Engineer: The target is the YcgL domain-containing protein KDI52_06565 from a Xanthomonadales bacterium: MICQVYRSDTKEGLYLYLSDNEQIEDLQPELLKLIGKYTHVMELDLNSRSQLAQADIEKVKQSLSENGYYLQFPPDPVKNVLKYT

The starting binder is a nanobody: QVKLEESGGGLVQAGGSLRLSCAASERLRLLSFIAWFRQAPGAEREFVAVIFNGQVWDYYADSVKGRFTISRDNAKVTVYLQMNNLKREDTAVYFCAVIELRFEGDTETPETYWGQGTQVTVSS

The two are predicted to dock like this:
Amino acid sequence: MICQVYRSDTKEGLYLYLSDNEQIEDLQPELLKLIGKYTHVMELDLNSRSQLAQADIEKVKQSLSENGYYLQFPPDPVKNVLKYT
Amino acid sequence: QVKLEESGGGLVQAGGSLRLSCAASERLRLLSFIAWFRQAPGAEREFVAVIFNGQVWDYYADSVKGRFTISRDNAKVTVYLQMNNLKREDTAVYFCAVIELRFEGDTETPETYWGQGTQVTVSS
């Protein structure tokens, strides 16, 4: 499973994994606003036994298959949720 | 405005199970977090579990990992908290919260909605 990895330049620590058959310009407008400015980082083959430091690889694969994308949130998801409460 | 209604609380013996429900008044937006919090008497509210509506993703507090499971129905209107192997320290009022990531132009304007809470009491 090949994906394209983008880093948000606007939201520190936010990454986007995009299915190879998807175009970033075709993402839903709210996703594009969340990501803001972005930089392509790498192409990744998820079946090559790559370990993801900040994400569950099986959940990434599932999300790419179901939705065409996966958002990798910054390393402290509790802190991100709590800051809105 | 999203309204949230929790249910499923009650009295249960230690080692038992309960399933909490959080029903939203409308389908949740793509960029929404749905979280469970709890507050015991005399304590601060603490995080329990969260899912993101936009993709397969969840996260748990260490104290509940392996015992609690957060999930949602296919209609994305109801979020569940399955609580197994309950302990006395799990006794608390459990709150459902929805955090919507919204935008006005380029400005992020998050909105958070809370339910009224449902009591969970775990007896010896």

Where do they meet?

Analyst: Numbering each chain sequentially, the binder's CDR1 meets target Gln28 to Leu34, and CDR2 lies along the target's Tyr69 to Leu71 strand and Phe73. CDR3 and framework residues cover the target's tail, Val78 to Thr85, with CDR3 also reaching target Lys11 and Lys33. All structures and binding changes here are computed, not measured.

Engineer: With the starting design as the baseline, is D58S predicted to be an improvement?

Analyst: No, a step backward. Asp58 in CDR2 forms a salt bridge with target Lys59, which the short, neutral serine only grazes. Losing the charge pairing probably matters, though other contacts shift too.

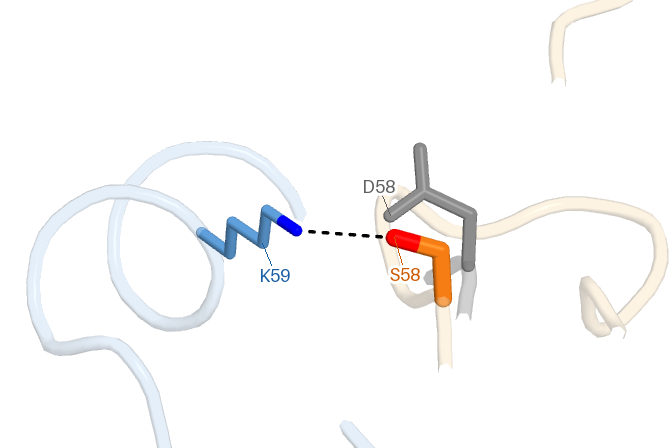
D58S beside target Lys59, with the old side chain gray, the new one orange and target residues blue. In every panel, a dashed line is a polar contact in that particular model; the discussion ignores those that don't recur across predictions.

Engineer: Does the E108P mutant bind more tightly than the baseline?

Analyst: No, predicted binding is weaker. Glu108 in CDR3 makes a salt bridge to target Lys11 and a hydrogen bond to target Tyr84. Proline's side chain can make neither, and it only brushes that tyrosine.

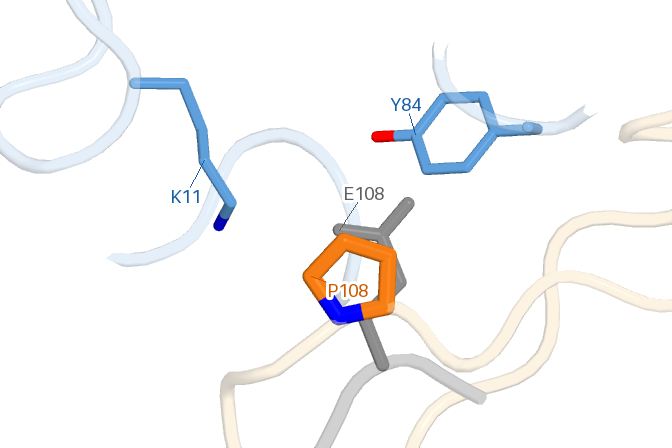
E108P with target Lys11 and Tyr84.

Engineer: Does W57E/G105Q/E108Y/P110I make a weaker binder?

Analyst: Yes, far weaker in the prediction, with no reliable placement on the target. In the baseline, binder Trp57 rests against target Phe73 and Pro77, binder Gly105 bonds through its backbone to target Lys33, and binder Glu108 and Pro110 hold target Tyr84. With all these altered together, no single substitution can be blamed.

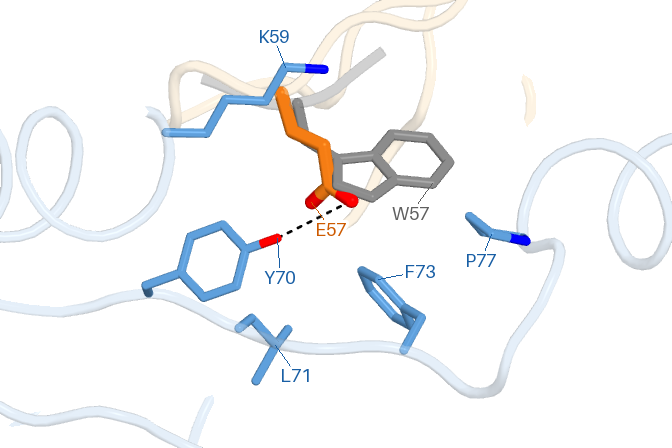
W57E with target Lys59, Tyr70, Leu71, Phe73 and Pro77.

Engineer: Does F33Y gain or lose affinity?

Analyst: It loses predicted affinity. Either ring at this CDR1 position contacts target Phe73 and Val81, but nearby binder Leu30 loses target Gln28 and Leu31, and binder Leu31 loses target Leu34. The added hydroxyl may nudge the loop out of place.

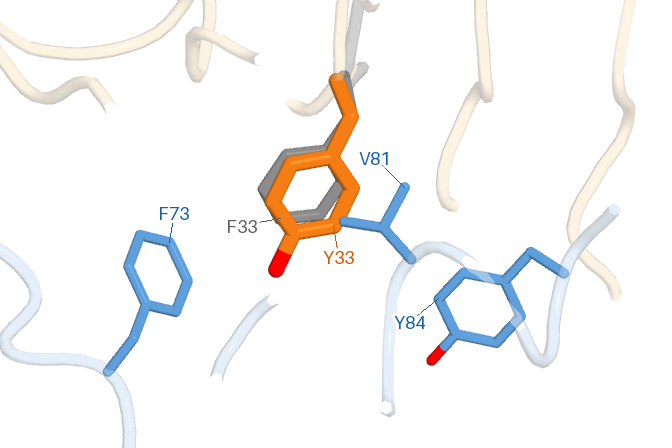
F33Y with target Phe73, Val81 and Tyr84.

Engineer: How does R29M/F103N change affinity?

Analyst: It is predicted to lower it. Phe103 in CDR3 lies against target Lys33 and Leu34, whereas the small, polar asparagine hardly reaches Lys33. Binder Arg29 has no steady partner, and methionine merely skims target Glu30. The salt bridge to target Lys11 also disappears. Lost hydrophobic cover is a plausible cause, but it isn't isolated.

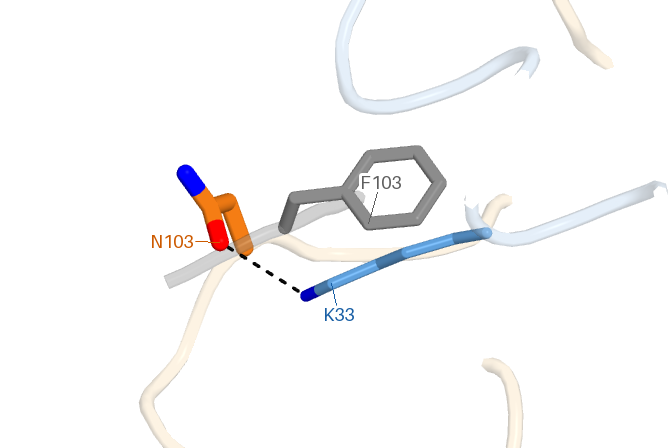
F103N near target Lys33, with the old binder overlaid on the new pose.

Engineer: Is the binder worse after L31Y/Y59N?

Analyst: Yes, it is expected to bind worse. In CDR1, Tyr31 gains a hydrogen bond to target Gln28 but gives up leucine's contact with target Leu34, and neighboring binder Leu30 loses its contacts. In CDR2, Asn59 keeps target Pro77 but loses Val78. The new bond apparently doesn't repay the lost packing.

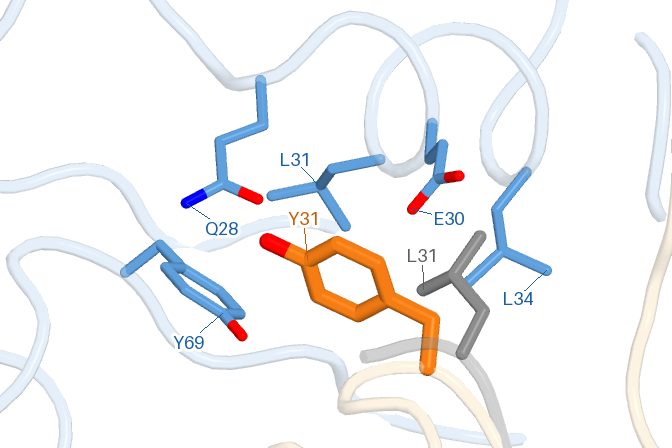
L31Y with target Gln28, Glu30, Leu31, Leu34 and Tyr69.

Engineer: Is R29N/F52Y/W57F/T112D predicted to improve on the baseline?

Analyst: No, it is a step back. The new CDR2 rings at 52 and 57 retain their partners among target Leu71, Phe73 and Pro77, and binder position 29 still has no steady contact. However, binder Asp112 lacks threonine's hydrogen bond to the target's Tyr84 backbone, and binder Gly54 loses its bond to target Tyr69. Either loss could contribute.

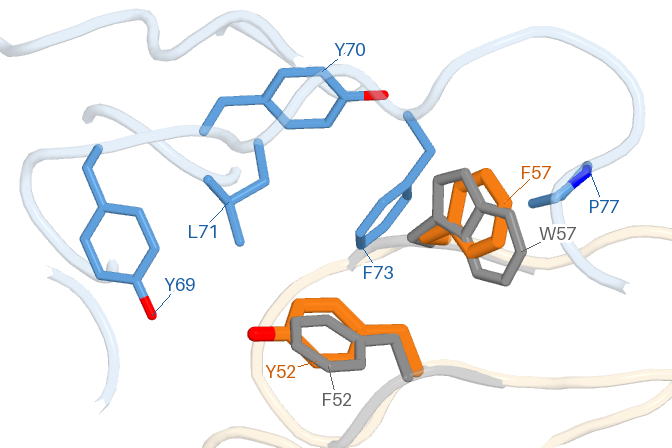
W57F and F52Y with target Tyr69, Tyr70, Leu71, Phe73 and Pro77.

Engineer: Does the Q55M mutant bind more tightly?

Analyst: Yes, modelled binding is tighter, and it becomes the baseline. Gln55 in CDR2 touches target Tyr70 and Leu71 and hydrogen-bonds to the latter's backbone. Methionine gives up that bond but keeps both neighbors and reaches target Phe73. Binder Val56 also gains packing and a backbone hydrogen bond with target Ser63, while binder Trp57 picks up target Tyr70. A flexible, nonpolar side chain seems to suit this hydrophobic patch.

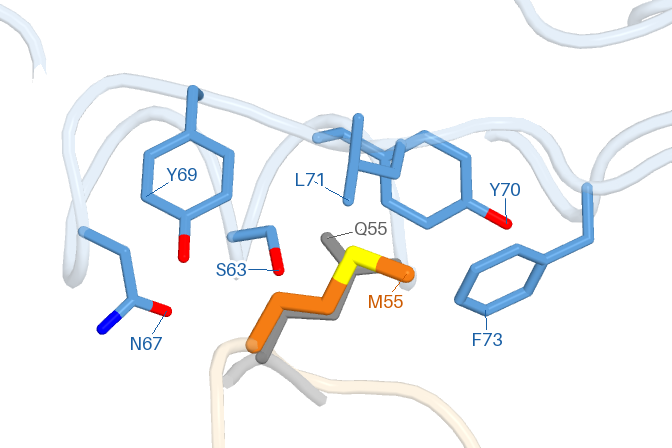
Q55M with target Ser63, Asn67, Tyr69, Tyr70, Leu71 and Phe73.

Engineer: Does L30P/F52Y/G54E/T112V weaken binding?

Analyst: Yes, predicted binding is much weaker, and the complex is too uncertain to read contacts from. In the baseline, these binder positions meet target Gln28, Phe73, Tyr69 and Tyr84, respectively. Valine lacks threonine's bonding hydroxyl, and adding proline or replacing glycine could strain the loops, but the effects can't be separated.

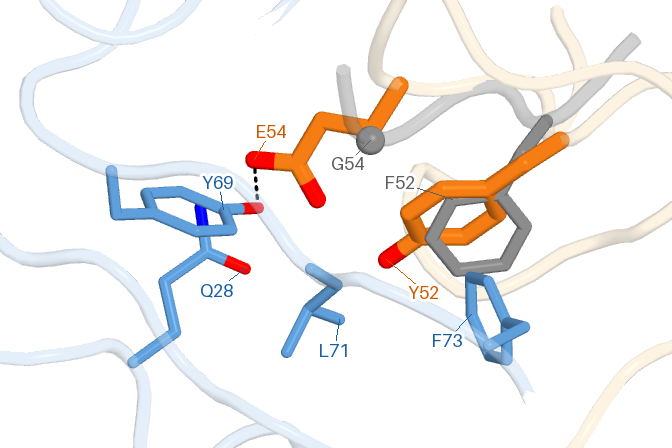
F52Y and G54E with target Gln28, Tyr69, Leu71 and Phe73.

Engineer: Does Y59E/E111Y gain or lose affinity against the baseline?

Analyst: It gains computed affinity, so both substitutions carry forward. Tyr59 in CDR2 contacts target Pro77 and Val78, while glutamate keeps only Val78. Position 111 in CDR3 has no stable target contact before or after. Framework Phe47 gains target Leu82, but other packing is lost, so the contacts don't explain the gain.

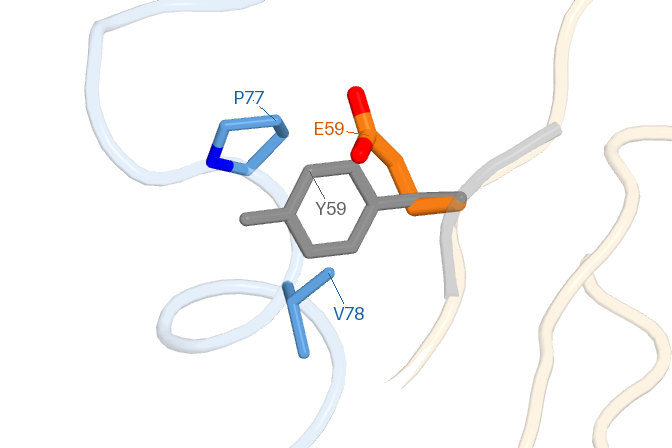
Y59E with target Pro77 and Val78.

Engineer: What does L31P/F33R/F52T/F103L do to affinity?

Analyst: It is expected to lower it sharply, and no dependable binding arrangement emerges. Binder Leu31 and Phe103 normally cover target Leu34, while binder Phe33 and Phe52 meet target Phe73. Removing the rings while adding a charge and a proline probably disrupts both hydrophobic patches.

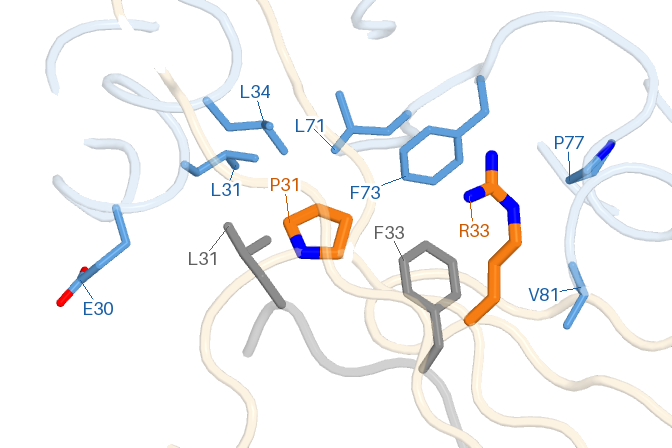
L31P and F33R with target residues including Glu30, Leu34, Phe73 and Val81.

Engineer: Is the binder worse after L31F alone?

Analyst: Yes, it is predicted to bind far worse. Binder Leu31 sits against target Glu30 and Leu34. Phenylalanine keeps Glu30 but trades Leu34 for the target's Leu31, and binder Leu30 loses target Gln28. Tyrosine here also loses target Leu34, suggesting that an aromatic ring fits this helix face poorly.

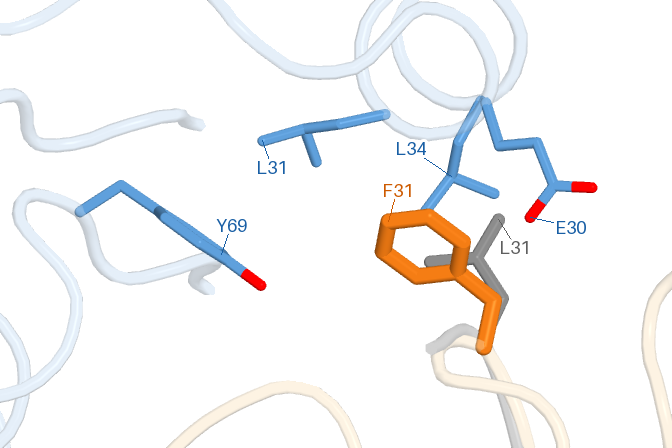
L31F with target Glu30, Leu31, Leu34 and Tyr69.

Engineer: Is M55Q predicted to be an improvement on the present baseline?

Analyst: No, a large step backward. Glutamine recovers its hydrogen bond to the target's Leu71 backbone but loses target Phe73. Binder Val56 lets go of target Ser63, and binder Glu59 of target Val78. This supports the inference that methionine's packing is worth more here than that bond.

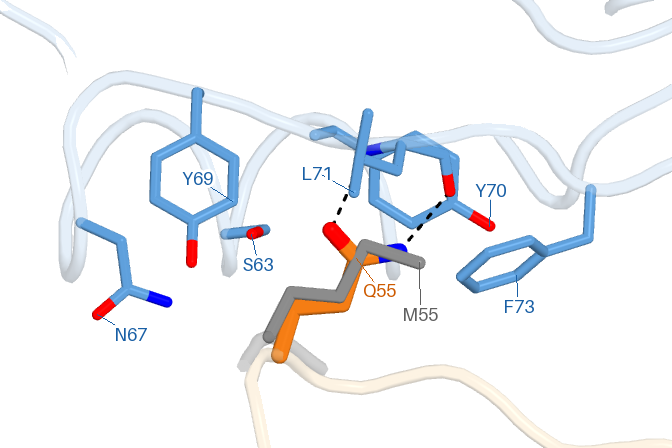
M55Q with target Ser63, Asn67, Tyr69, Tyr70, Leu71 and Phe73.

Engineer: Does L30M/L31R/V56E/I99R make the binder weaker?

Analyst: Yes, far weaker as modelled, with no trustworthy pose. The baseline's CDR1 leucines cover target Gln28, Glu30 and Leu34, its Val56 meets target Lys59, Gln62 and Ser63, and its Ile99 in CDR3 meets target Tyr84 and Thr85. Burying charges in place of nonpolar side chains may be costly.

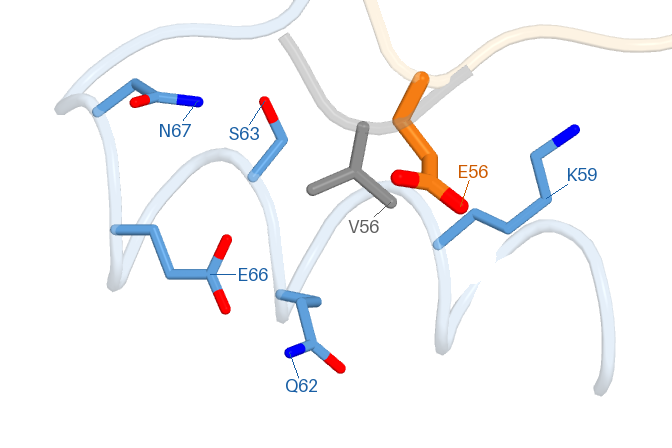
V56E with target Lys59, Gln62, Ser63, Glu66 and Asn67.

Engineer: How does L30F/L31N/V56S/I99M change affinity?

Analyst: Predicted affinity falls steeply, and the binder's placement is again unresolved. These are the same positions with uncharged replacements, so charge alone can't account for both results. The original aliphatic shapes probably matter at one or more of them.

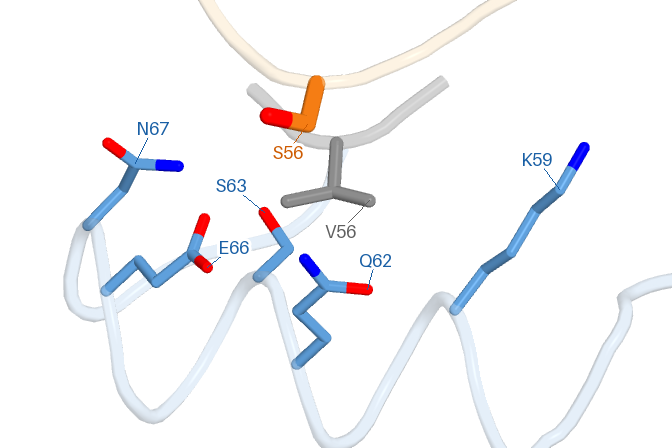
V56S with target Lys59, Gln62, Ser63, Glu66 and Asn67.

Engineer: Is the F33W/G54A/L101V/P110G mutant worse than the baseline?

Analyst: No, it is predicted to bind better and becomes the baseline. Binder Trp33 keeps target Phe73 and Val81 with a larger ring, and binder Ala54 preserves the backbone hydrogen bond to target Tyr69. In CDR3, the smaller Val101 and Gly110 nearly release target Tyr84, while Glu108 settles against it and Ile99 gains target Val81. Framework Phe37 loses target Thr85. Broader aromatic cover or CDR3 repacking could be responsible, but no substitution earns the credit alone.

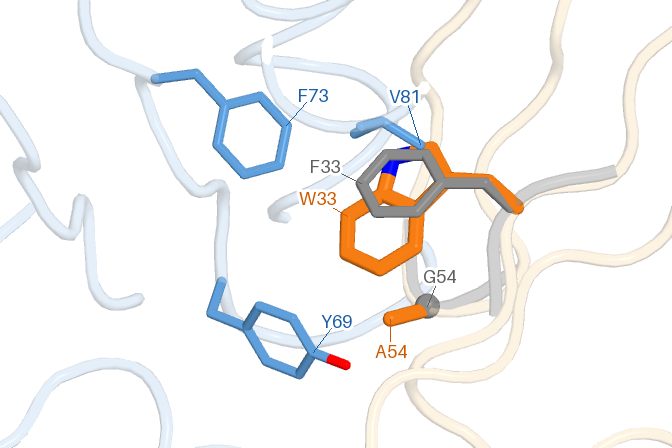
F33W and G54A with target Tyr69, Phe73 and Val81.

Engineer: Is L31I/A54M/M55L/E59H predicted to be an improvement?

Analyst: No, a major step backward. Binder Ile31 adds target Leu31, and binder Leu55 adds target Asn67 and Tyr69 but loses Phe73. The backbone bond from binder position 54 moves from target Tyr69 to Asn67, binder Val56 loses target Ser63, and binder His59 leaves target Val78 and scarcely reaches Pro75. CDR2 appears to shift into a poorer fit despite its new contacts.

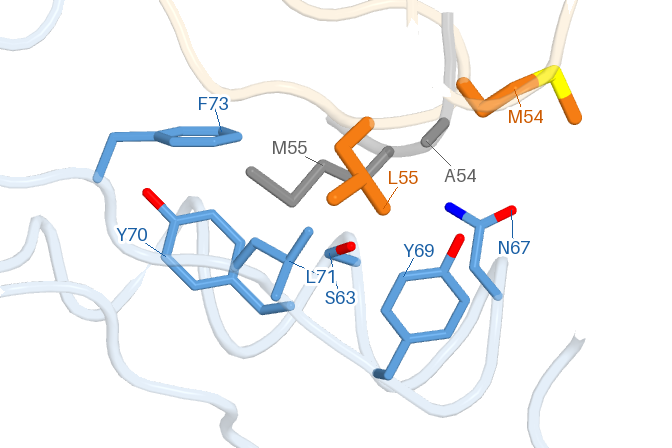
M55L and A54M with target Ser63, Asn67, Tyr69, Tyr70, Leu71 and Phe73.

Engineer: Which design is best overall?

Analyst: The one carrying F33W/G54A/Q55M/Y59E/L101V/P110G/E111Y, which has a confidently modelled interface and is predicted to bind far better than the start: QVKLEESGGGLVQAGGSLRLSCAASERLRLLSWIAWFRQAPGAEREFVAVIFNAMVWDEYADSVKGRFTISRDNAKVTVYLQMNNLKREDTAVYFCAVIEVRFEGDTETGYTYWGQGTQVTVSS

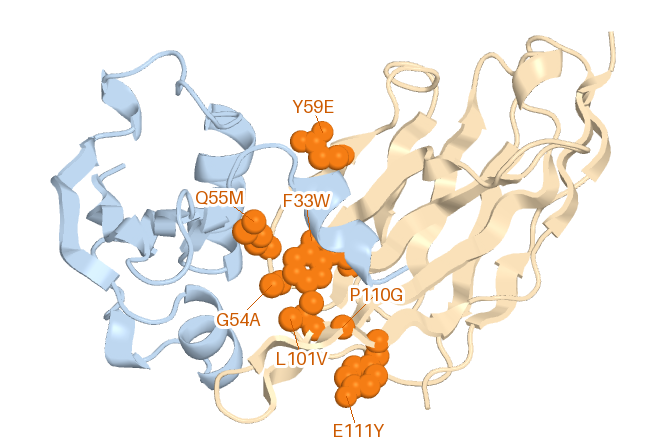
The final complex, with the target pale blue, the binder pale orange and side chains that differ from the start as orange spheres.

Engineer: What does this target want from a binder?

Analyst: The predictions favor hydrophobic cover around target Phe73, supplied by binder Trp33, Phe52, Met55 and Trp57. Methionine at 55 has the clearest support, beating glutamine in both directions. At binder position 31 they favor leucine against target Leu34. Aliphatic Val56 and Ile99 and aromatic Phe103 also seem worth keeping in the binder, though that evidence comes only from combined substitutions.

Around this packing, they favor acidic binder residues facing target lysines, notably Asp58 with Lys59 and Glu108 with Lys11. The final model also pairs binder Asp106 with target Lys33 and binder Arg29 with target Glu30, and retains hydrogen bonds from binder Ala54 and Thr112 to target Tyr69 and Tyr84.

In the binder, they disfavor removing the acids at 58 and 108, placing an aromatic ring at 31 or tyrosine at 33, and replacing several hydrophobic contact residues at once with sets that include polar or charged side chains.